# A minibinder against a glutathione S-transferase family protein

This site on an alphaproteobacterial glutathione S-transferase family protein posed a problem of mixed chemistry. Prolines and aromatic rings lay beside charged side chains and exposed backbone, so a binder had to cover nonpolar surface without stranding polar groups away from water.

Target sequence: MLTLYSVPHSLYCAKTRILLRAKGLTWQEHTPADDPDGFASASPFGNLPAITRDDFALSDSEAIAEYIDEAFPAPPLLSADITARARMRERARFHDTRLEPAVRALFPLVTTPNPEAAAQAVAAIAKRLEQLVVLLTQPLPFGLGDCGFAPTFLWIDLLTQDTGQTLVWPAPVVAYRARLQEVPAVAAEMADYSRHAGEWVAEKQALRRA

Starting 75-residue minibinder: GAEELRRLYESLPPKEQKRLLKLEFFAFLNRNDLYEFPTEDQQRMIDAIRAILFSPEDDVTKEELEFILSFMFPQ

Modelled complex:
């Protein structure tokens, strides 16, 4: 039995659900409150996502992704070609270490507006999107390195809209985003996830007015 | 408020007290986005509370209970 510990709006939980869907897997899903002892055992640092599979437990979304791709090898989400596989991993690391951290700066500004901080964060996001264009020059099939981008792109839209900021998207990123939506696993996750993300924004906007 | 909550939790059997504190703690983390965006100070508090709640002891001390409740119910 495969179990995912998650909360609905978590970006890295959405990344993990996209991966699981792309593998054609079924899983059981718990919040930490649904199973506190199971979560504490699976996630020794208290972070999300975490998985269990029988007696095995693992946290960190990228470690989880690598494990799942090897444990359930069909369909493969990493290329058999060593160079293409390295480029897929490069894209994954760019998302987790470069792009998402720039977007993360906007989240607290939904409850506590700060136009100068918002403008600085959006400038950083724009820079990361231009850097992504460089990586996108490598033609790769959909894989393990792509699973975080659709949720992150959604957050860029929601958070720039909420903070009143404008962002010009590079054409190759717009095209990449459109290609991601054609992937059934991505489309299926984003149908639910967009609602959860919207609910989070509405909740934080209500706290701002309170 | 906090005094009334402390008396409620103190009236419970120790294992039930820990079980309910675990449930409330994780609900609090979710409500406040502390799985995603804790400050450094919040993360230290979370780590300390986890150490208390998931220790092998059946109960929490009065001081530990006050600490946990003050974090989750600061008013």
């Amino acid at each position: 039995m495969l179990t995912l510990y998650s909360v609905p709006h978590s970006l890295y939980c959405a990344k993990t659900r996209i991966l699981l869907r792309a593998k054609g897997l079924t899983w059981q899903e718990h919040t930490p409150a649904d199973d506190p002892d199971g979560f504490a055992s699976a996630s020794p640092f208290g972070n999300l996502p975490a998985i269990t599979r029988d007696d095995f437990a693992l946290s960190d979304s990228e470690a989880i992704a690598e494990y799942i791709d090897e444990a359930f090898p069909a369909p493969p989400l990493l290329s058999a070609d060593i160079t293409a596989r390295a480029r897929m991993r490069e894209r994954a690391r760019f998302h987790d270490t470069r792009l998402e951290p720039a977007v993360r700066a906007l989240f607290p500004l939904v409850t506590t507006p700060n136009p100068e901080a918002a403008a600085q964060a959006v400038a950083a996001i724009a820079k990361r999107l231009e850097q992504l264009v460089v990586l996108l020059t490598q033609p790769l099939p959909f894989g393990l390195g792509d699973c975080g981008f659709a949720p992150t792109f959604l957050w860029i839209d929601l958070l720039t809209q909420d903070t009143g900021q404008t962002l010009v998207w590079p054409a190759p990123v717009v095209a990449y985003r459109a290609r991601l939506q054609e992937v059934p696993a991505v489309a299926a996750e984003m149908a639910d996830y967009s609602r959860h993300a919207g609910e989070w924004v509405a909740e934080k906007q209500a706290l701002r007015r309170a | 408020g906090a005094e009334e909550l402390r008396r409620l939790y103190e009236s419970l059997p120790p294992k039930e007290q820990k079980r309910l504190l675990k449930l409330e703690f994780f609900a609090f983390l979710n409500r406040n986005d502390l799985y995603e965006f804790p400050t450094e100070d919040q993360q230290r508090m979370i780590d300390a509370i986890r150490a208390i709640l998931f220790s092998p002891e059946d109960d929490v001390t009065k001081e530990e209970l006050e600490f946990i409740l003050s974090f989750m119910f600061p008013q």

All structures and binding outcomes were computer predictions, not measurements. The binder met the target through helix 2, helix 3 and the loop between them. Each binder mutant was made from, and compared with, the best design so far, called the incumbent.

## The binder loop and its flanking contacts

F26M/D33E changed Phe26, which lay against target Pro32, Ala33, Pro36 and Phe39, and Asp33, which touched and hydrogen-bonded to target Trp200 and formed a salt bridge with Lys204. Next to the incumbent, this mutant was predicted to bind far worse. It yielded no reliable bound structure, and the two effects could not be separated.

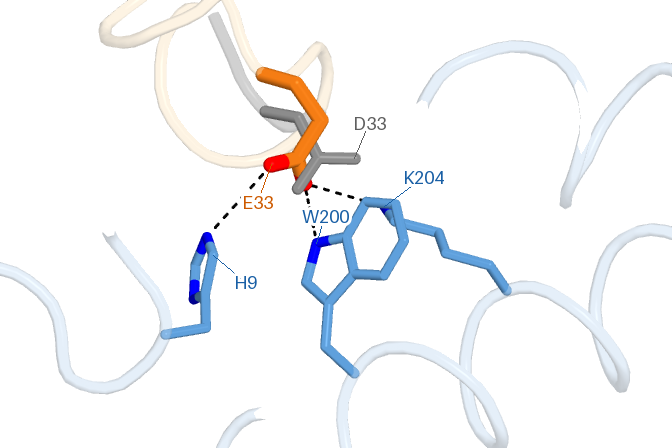
D33E near target His9, Trp200 and Lys204, with the old side chain gray, the new one orange and target residues blue. Here and below, any dashes link polar atoms that lie close in one sampled model; the text counts only contacts that most of the models share.

D33G removed the side chain facing target Trp200 and Lys204. The swap gave a much weaker predicted binder, with no dependable placement. Losing the carboxylate probably mattered, and glycine may also have loosened the loop.

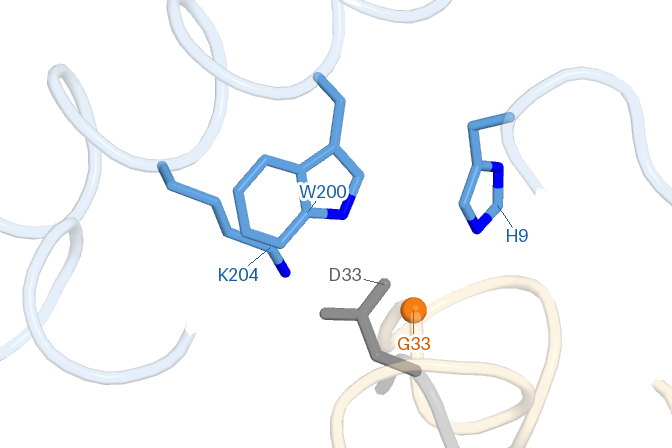
D33G near target His9, Trp200 and Lys204.

Y35M/E36Y replaced Tyr35, which nestled among target Val7, Pro32, Phe39 and Leu48, and Glu36, which grazed target Val7, His9, Ser10 and Arg104. Against the incumbent baseline, the pair sharply lowered predicted affinity. The docking was uncertain; flexible methionine may have been a poor substitute for a ring, although either mutation could have been responsible.

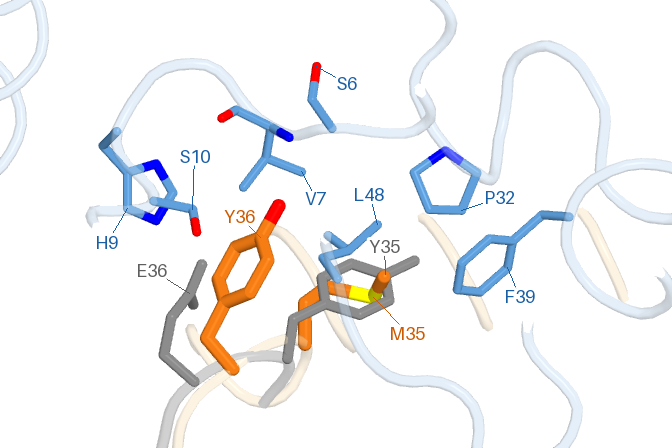
Y35M/E36Y laid onto the earlier design's pose, with target Ser6, Val7, His9, Ser10, Pro32, Phe39 and Leu48.

E36L/R50W altered the same glutamate and Arg50, which rested on target Phe45 and Gly46 and hydrogen-bonded to the Pro44 backbone. Introduced together, they were about neutral for predicted binding and were not kept. Leu36 met target Ser10 and made a backbone hydrogen bond to Arg104. Trp50 preserved the Pro44 bond while covering target Phe39, Ala40, Pro44 and Gly46. Losses elsewhere may have offset these contacts: binder Asn30 left target Val7, and binder Tyr35 left target Phe39.

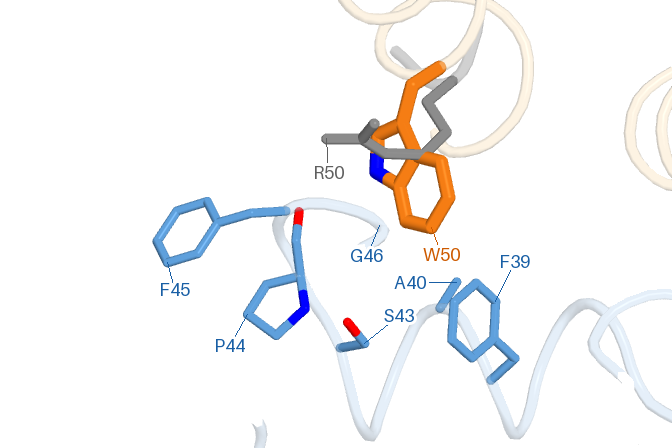
R50W with target Phe39, Ala40, Ser43, Pro44, Phe45 and Gly46.

E36R/F54D reversed the charge of the lightly engaged Glu36 and replaced Phe54, which covered target Pro36, Asp37 and Ala40. The upshot was that modelled binding deteriorated greatly. No convincing complex emerged, possibly because both mutations brought like charges together, Arg36 near target Arg104 and Asp54 near target Asp37.

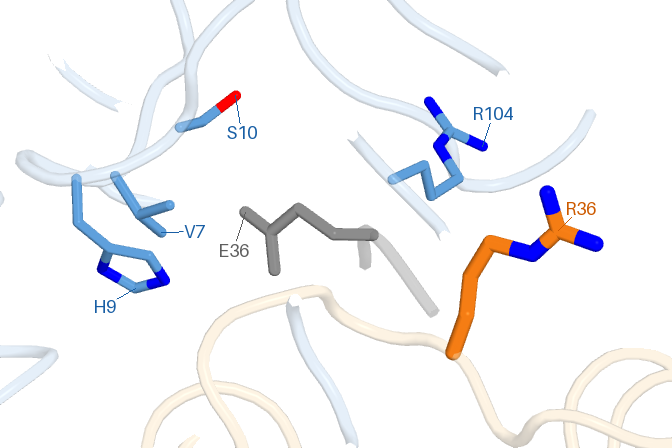
E36R laid onto the earlier design's pose, with target Val7, His9, Ser10 and Arg104.

D33Y put an aromatic ring in place of the carboxylate beside target Trp200 and Lys204. The modelled complex seemed far more loosely bound, and its geometry was unresolved. Tyrosine could not supply the salt bridge and may have been too bulky.

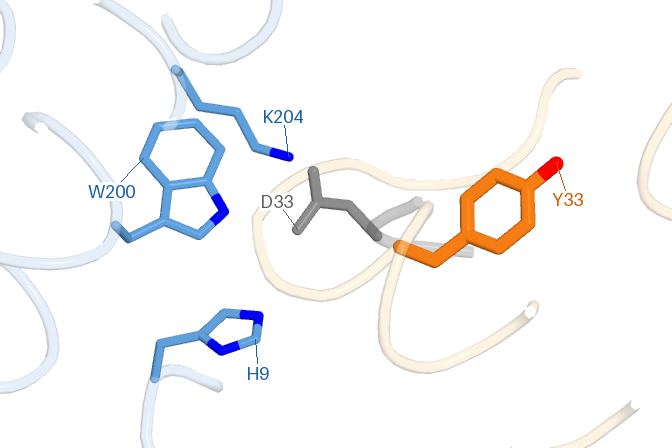
D33Y laid onto the earlier design's pose, with target His9, Trp200 and Lys204.

Y35F removed the hydroxyl from the ring lying among target Val7, Pro32, Phe39 and Leu48. Compared with the incumbent, this mutant was predicted to bind far better, and it took over. Phe35 kept the same partners, so the contacts alone did not explain the gain. Plausibly, this nonpolar pocket had penalized burial of the hydroxyl.

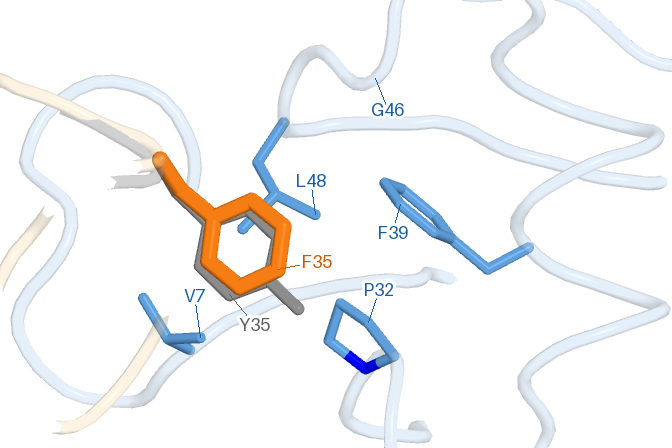
Y35F with target Val7, Pro32, Phe39, Gly46 and Leu48.

D33Q offered target Trp200 and Lys204 a longer, neutral amide instead of aspartate. The exchange left a far weaker predicted binder that could not be placed reliably. Hydrogen-bonding ability alone apparently did not replace a short, charged side chain.

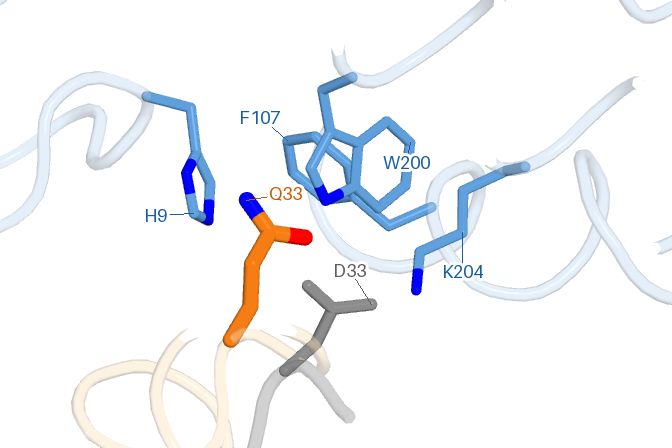
D33Q with target His9, Phe107, Trp200 and Lys204.

## Helix 2 and the adjoining loop

N30E lengthened and charged the binder residue touching target Val7. Relative to the incumbent, it raised predicted affinity and was carried forward with Y35F. Glu30 still touched Val7, while binder Asp33 gained a hydrogen bond to target His9 and binder Phe54 lost contact with target Asp37. The benefit may therefore have come indirectly, through the seating of the loop.

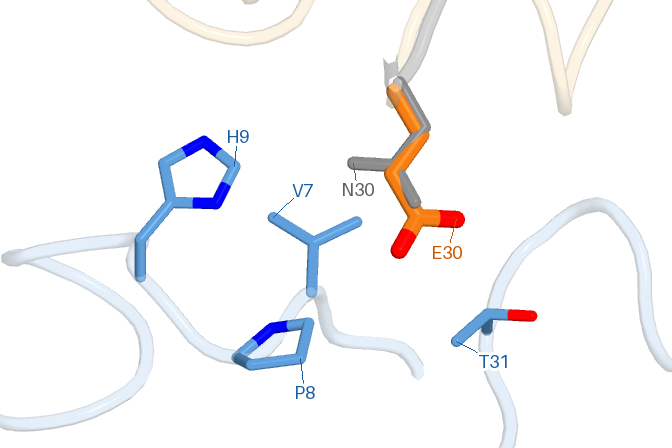
N30E with target Val7, Pro8, His9 and Thr31.

K22N shortened a lysine that lay across target Pro36 and formed a salt bridge with Asp37. In this binder, it was a major setback for predicted binding. Asn22 made no lasting contact. Binder Arg19 took up the salt bridge, Leu23 settled on target Pro36, and Glu30 traded target Val7 for a hydrogen bond to Thr31. These shifts apparently could not compensate, and binder Phe37 and Phe54 lost target Arg104 and Pro36, respectively.

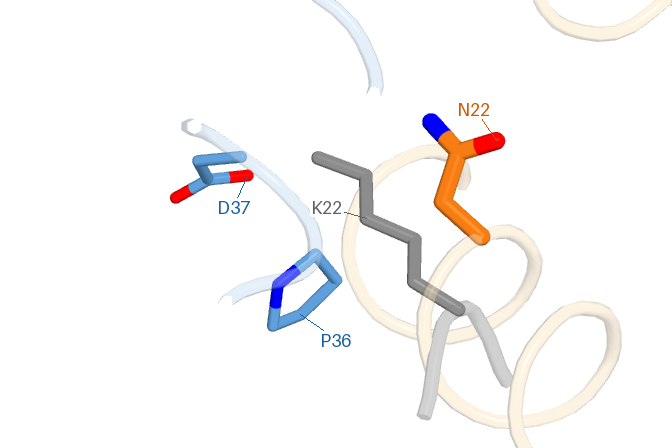
K22N with target Pro36 and Asp37.

E30F/F35A added a ring at the position touching target Val7 and removed the one among Val7, Pro32, Phe39 and Leu48. The result was a steep decline in computed binding, with no trustworthy bound arrangement. An emptied pocket was a likely cause, though this pair did not isolate it.

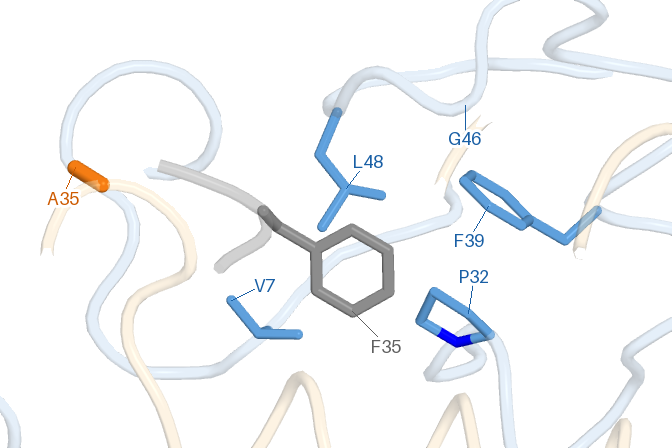
F35A laid onto the earlier design's pose, with target Val7, Pro32, Phe39, Gly46 and Leu48.

## Helix 3, the aromatic contacts and the periphery

F37L/R50I changed Phe37, which leaned on target Arg104 and Phe107, and Arg50, which in this incumbent contacted target Phe45 and Gly46 and hydrogen-bonded to the Phe45 backbone. With both mutations, the predicted complex appeared much less tightly bound. Leu37 kept both partners, but Ile50 only brushed Gly46, and binder Asp33 and Glu36 lost hydrogen bonds to target His9. The missing polar contacts may have contributed.

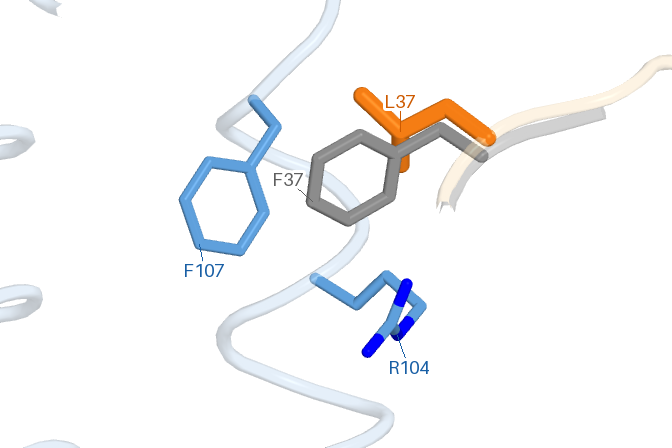
F37L with target Arg104 and Phe107.

F35A alone cut the ring among target Val7, Pro32, Phe39 and Leu48 back to a methyl group. Beside the incumbent, the mutant was expected to bind far worse. It had no well-defined docking, suggesting that vacating this pocket was enough to disrupt the interface without E30F.

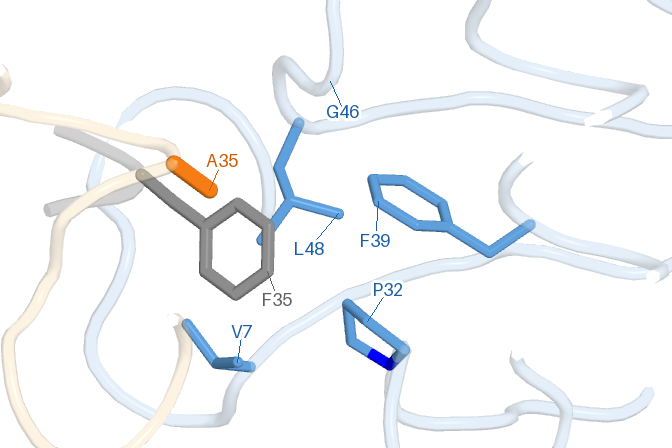
F35A with target Val7, Pro32, Phe39, Gly46 and Leu48.

T61S trimmed a loop residue that had no persistent target contact. After the swap, the design was predicted to bind much like the incumbent, which stayed in place. Ser61 was equally disengaged, so the lost methyl probably mattered little.

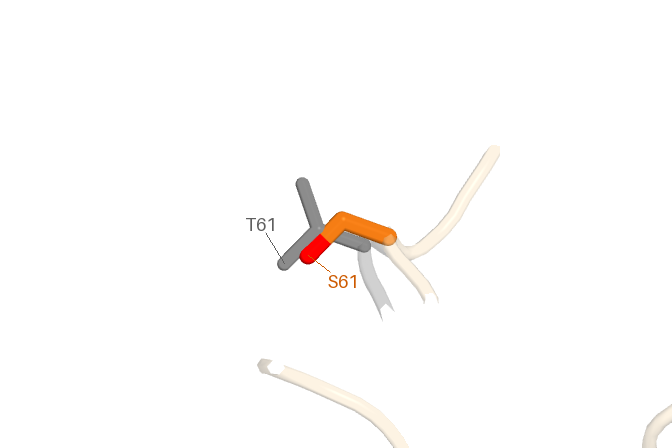
T61S, with no target residue close enough to be drawn.

F26Y/F54N made two positions more polar: Phe26, against target Pro32, Ala33, Pro36 and Phe39, and Phe54, against target Pro36 and Ala40. With the incumbent as the baseline, predicted affinity fell substantially. Tyr26 retained its partners, whereas Asn54 merely skimmed Ala40. Lost nonpolar coverage, a buried hydroxyl or both could have been responsible.

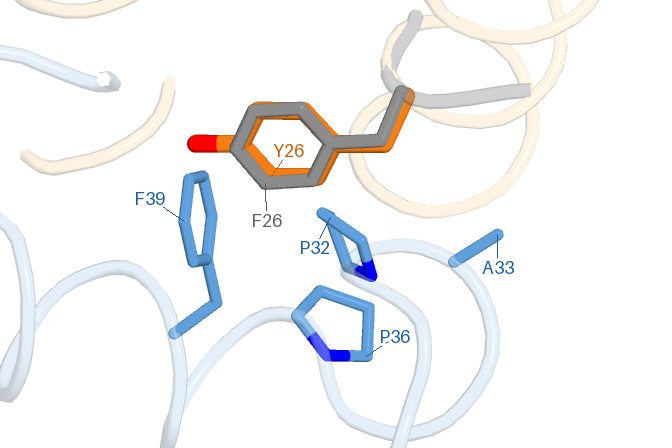
F26Y with target Pro32, Ala33, Pro36 and Phe39.

D33P/R50T replaced the aspartate engaging target His9, Trp200 and Lys204 and the arginine at target Phe45 and Gly46. Together, they were a severe setback for modelled binding. No credible placement was found, and neither new side chain seemed suited to reproducing the original polar bonds.

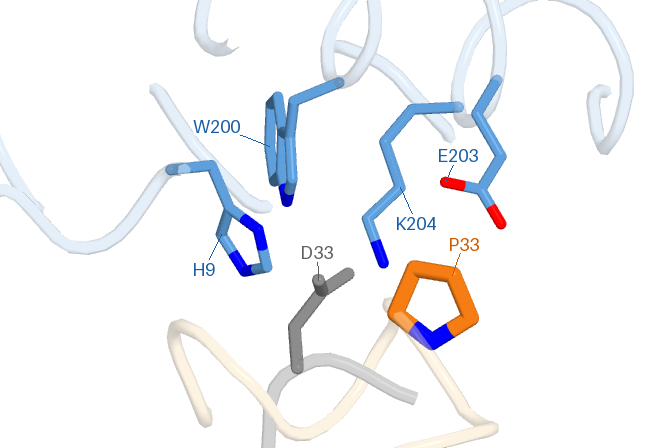
D33P with target His9, Trp200, Glu203 and Lys204.

R50L changed only the arginine that lay along target Phe45 and Gly46 and bonded to the Phe45 backbone. The outcome was much poorer predicted binding. Leu50 scarcely reached either residue, although binder Leu23 gained contact with target Pro36. Given the tolerated tryptophan in E36L/R50W, the position appeared to need reach and a hydrogen-bond donor more than charge.

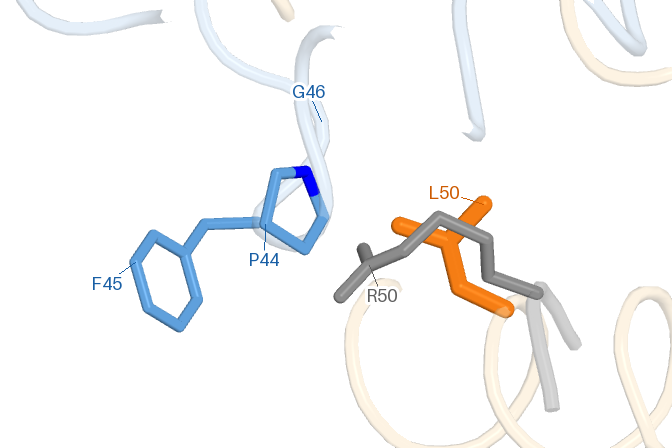
R50L with target Pro44, Phe45 and Gly46.

L23K/D59R replaced Leu23, which in this incumbent only grazed target Ala33 and Pro36, and Asp59, which had no stable target contact. The modelled complex seemed more tightly bound, and both mutations were kept. Lys23 lay against target Pro36 and hydrogen-bonded to the Ala33 backbone, while binder Glu36 lost its bond to target His9. Arg59 remained out of contact. Lys23 offered the more direct explanation, but a longer-range charge effect from D59R could not be excluded.

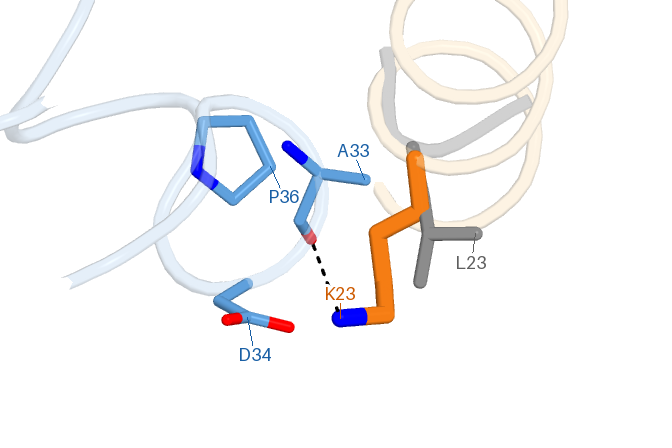
L23K with target Ala33, Asp34 and Pro36.

## The whole interface

The best design carried L23K/N30E/Y35F/D59R and was predicted to bind far better than the start, through a confidently modelled interface.

Final sequence: GAEELRRLYESLPPKEQKRLLKKEFFAFLERNDLFEFPTEDQQRMIDAIRAILFSPEDRVTKEELEFILSFMFPQ

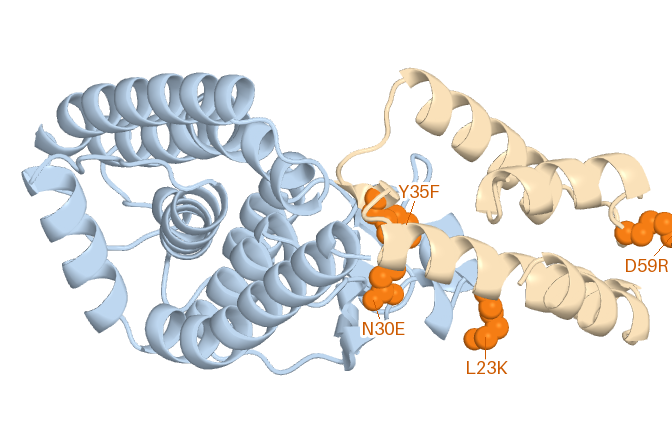
The final complex, with the target pale blue, the binder pale orange and side chains that differ from the start as orange spheres.

In the binder loop, the predictions favored phenylalanine at position 35, filling the pocket of target Val7, Pro32, Phe39 and Leu48, and aspartate at 33, engaging target His9, Trp200 and Lys204. On the helices, they favored lysine at 22 opposite target Asp37, glutamate over asparagine at 30, and a long hydrogen-bond donor at 50 for the target backbone around Pro44 and Phe45. Support for lysine at 23 and phenylalanines at 26, 37 and 54 was less direct, coming only from paired mutations.

The predictions argued against adding a hydroxyl to or truncating binder Phe35, replacing Asp33, shortening Lys22 to asparagine, or placing a shorter aliphatic side chain at 50. Overall, they favored plain aromatic rings on the target's nonpolar patches, bordered by polar side chains of suitable length to reach their partners.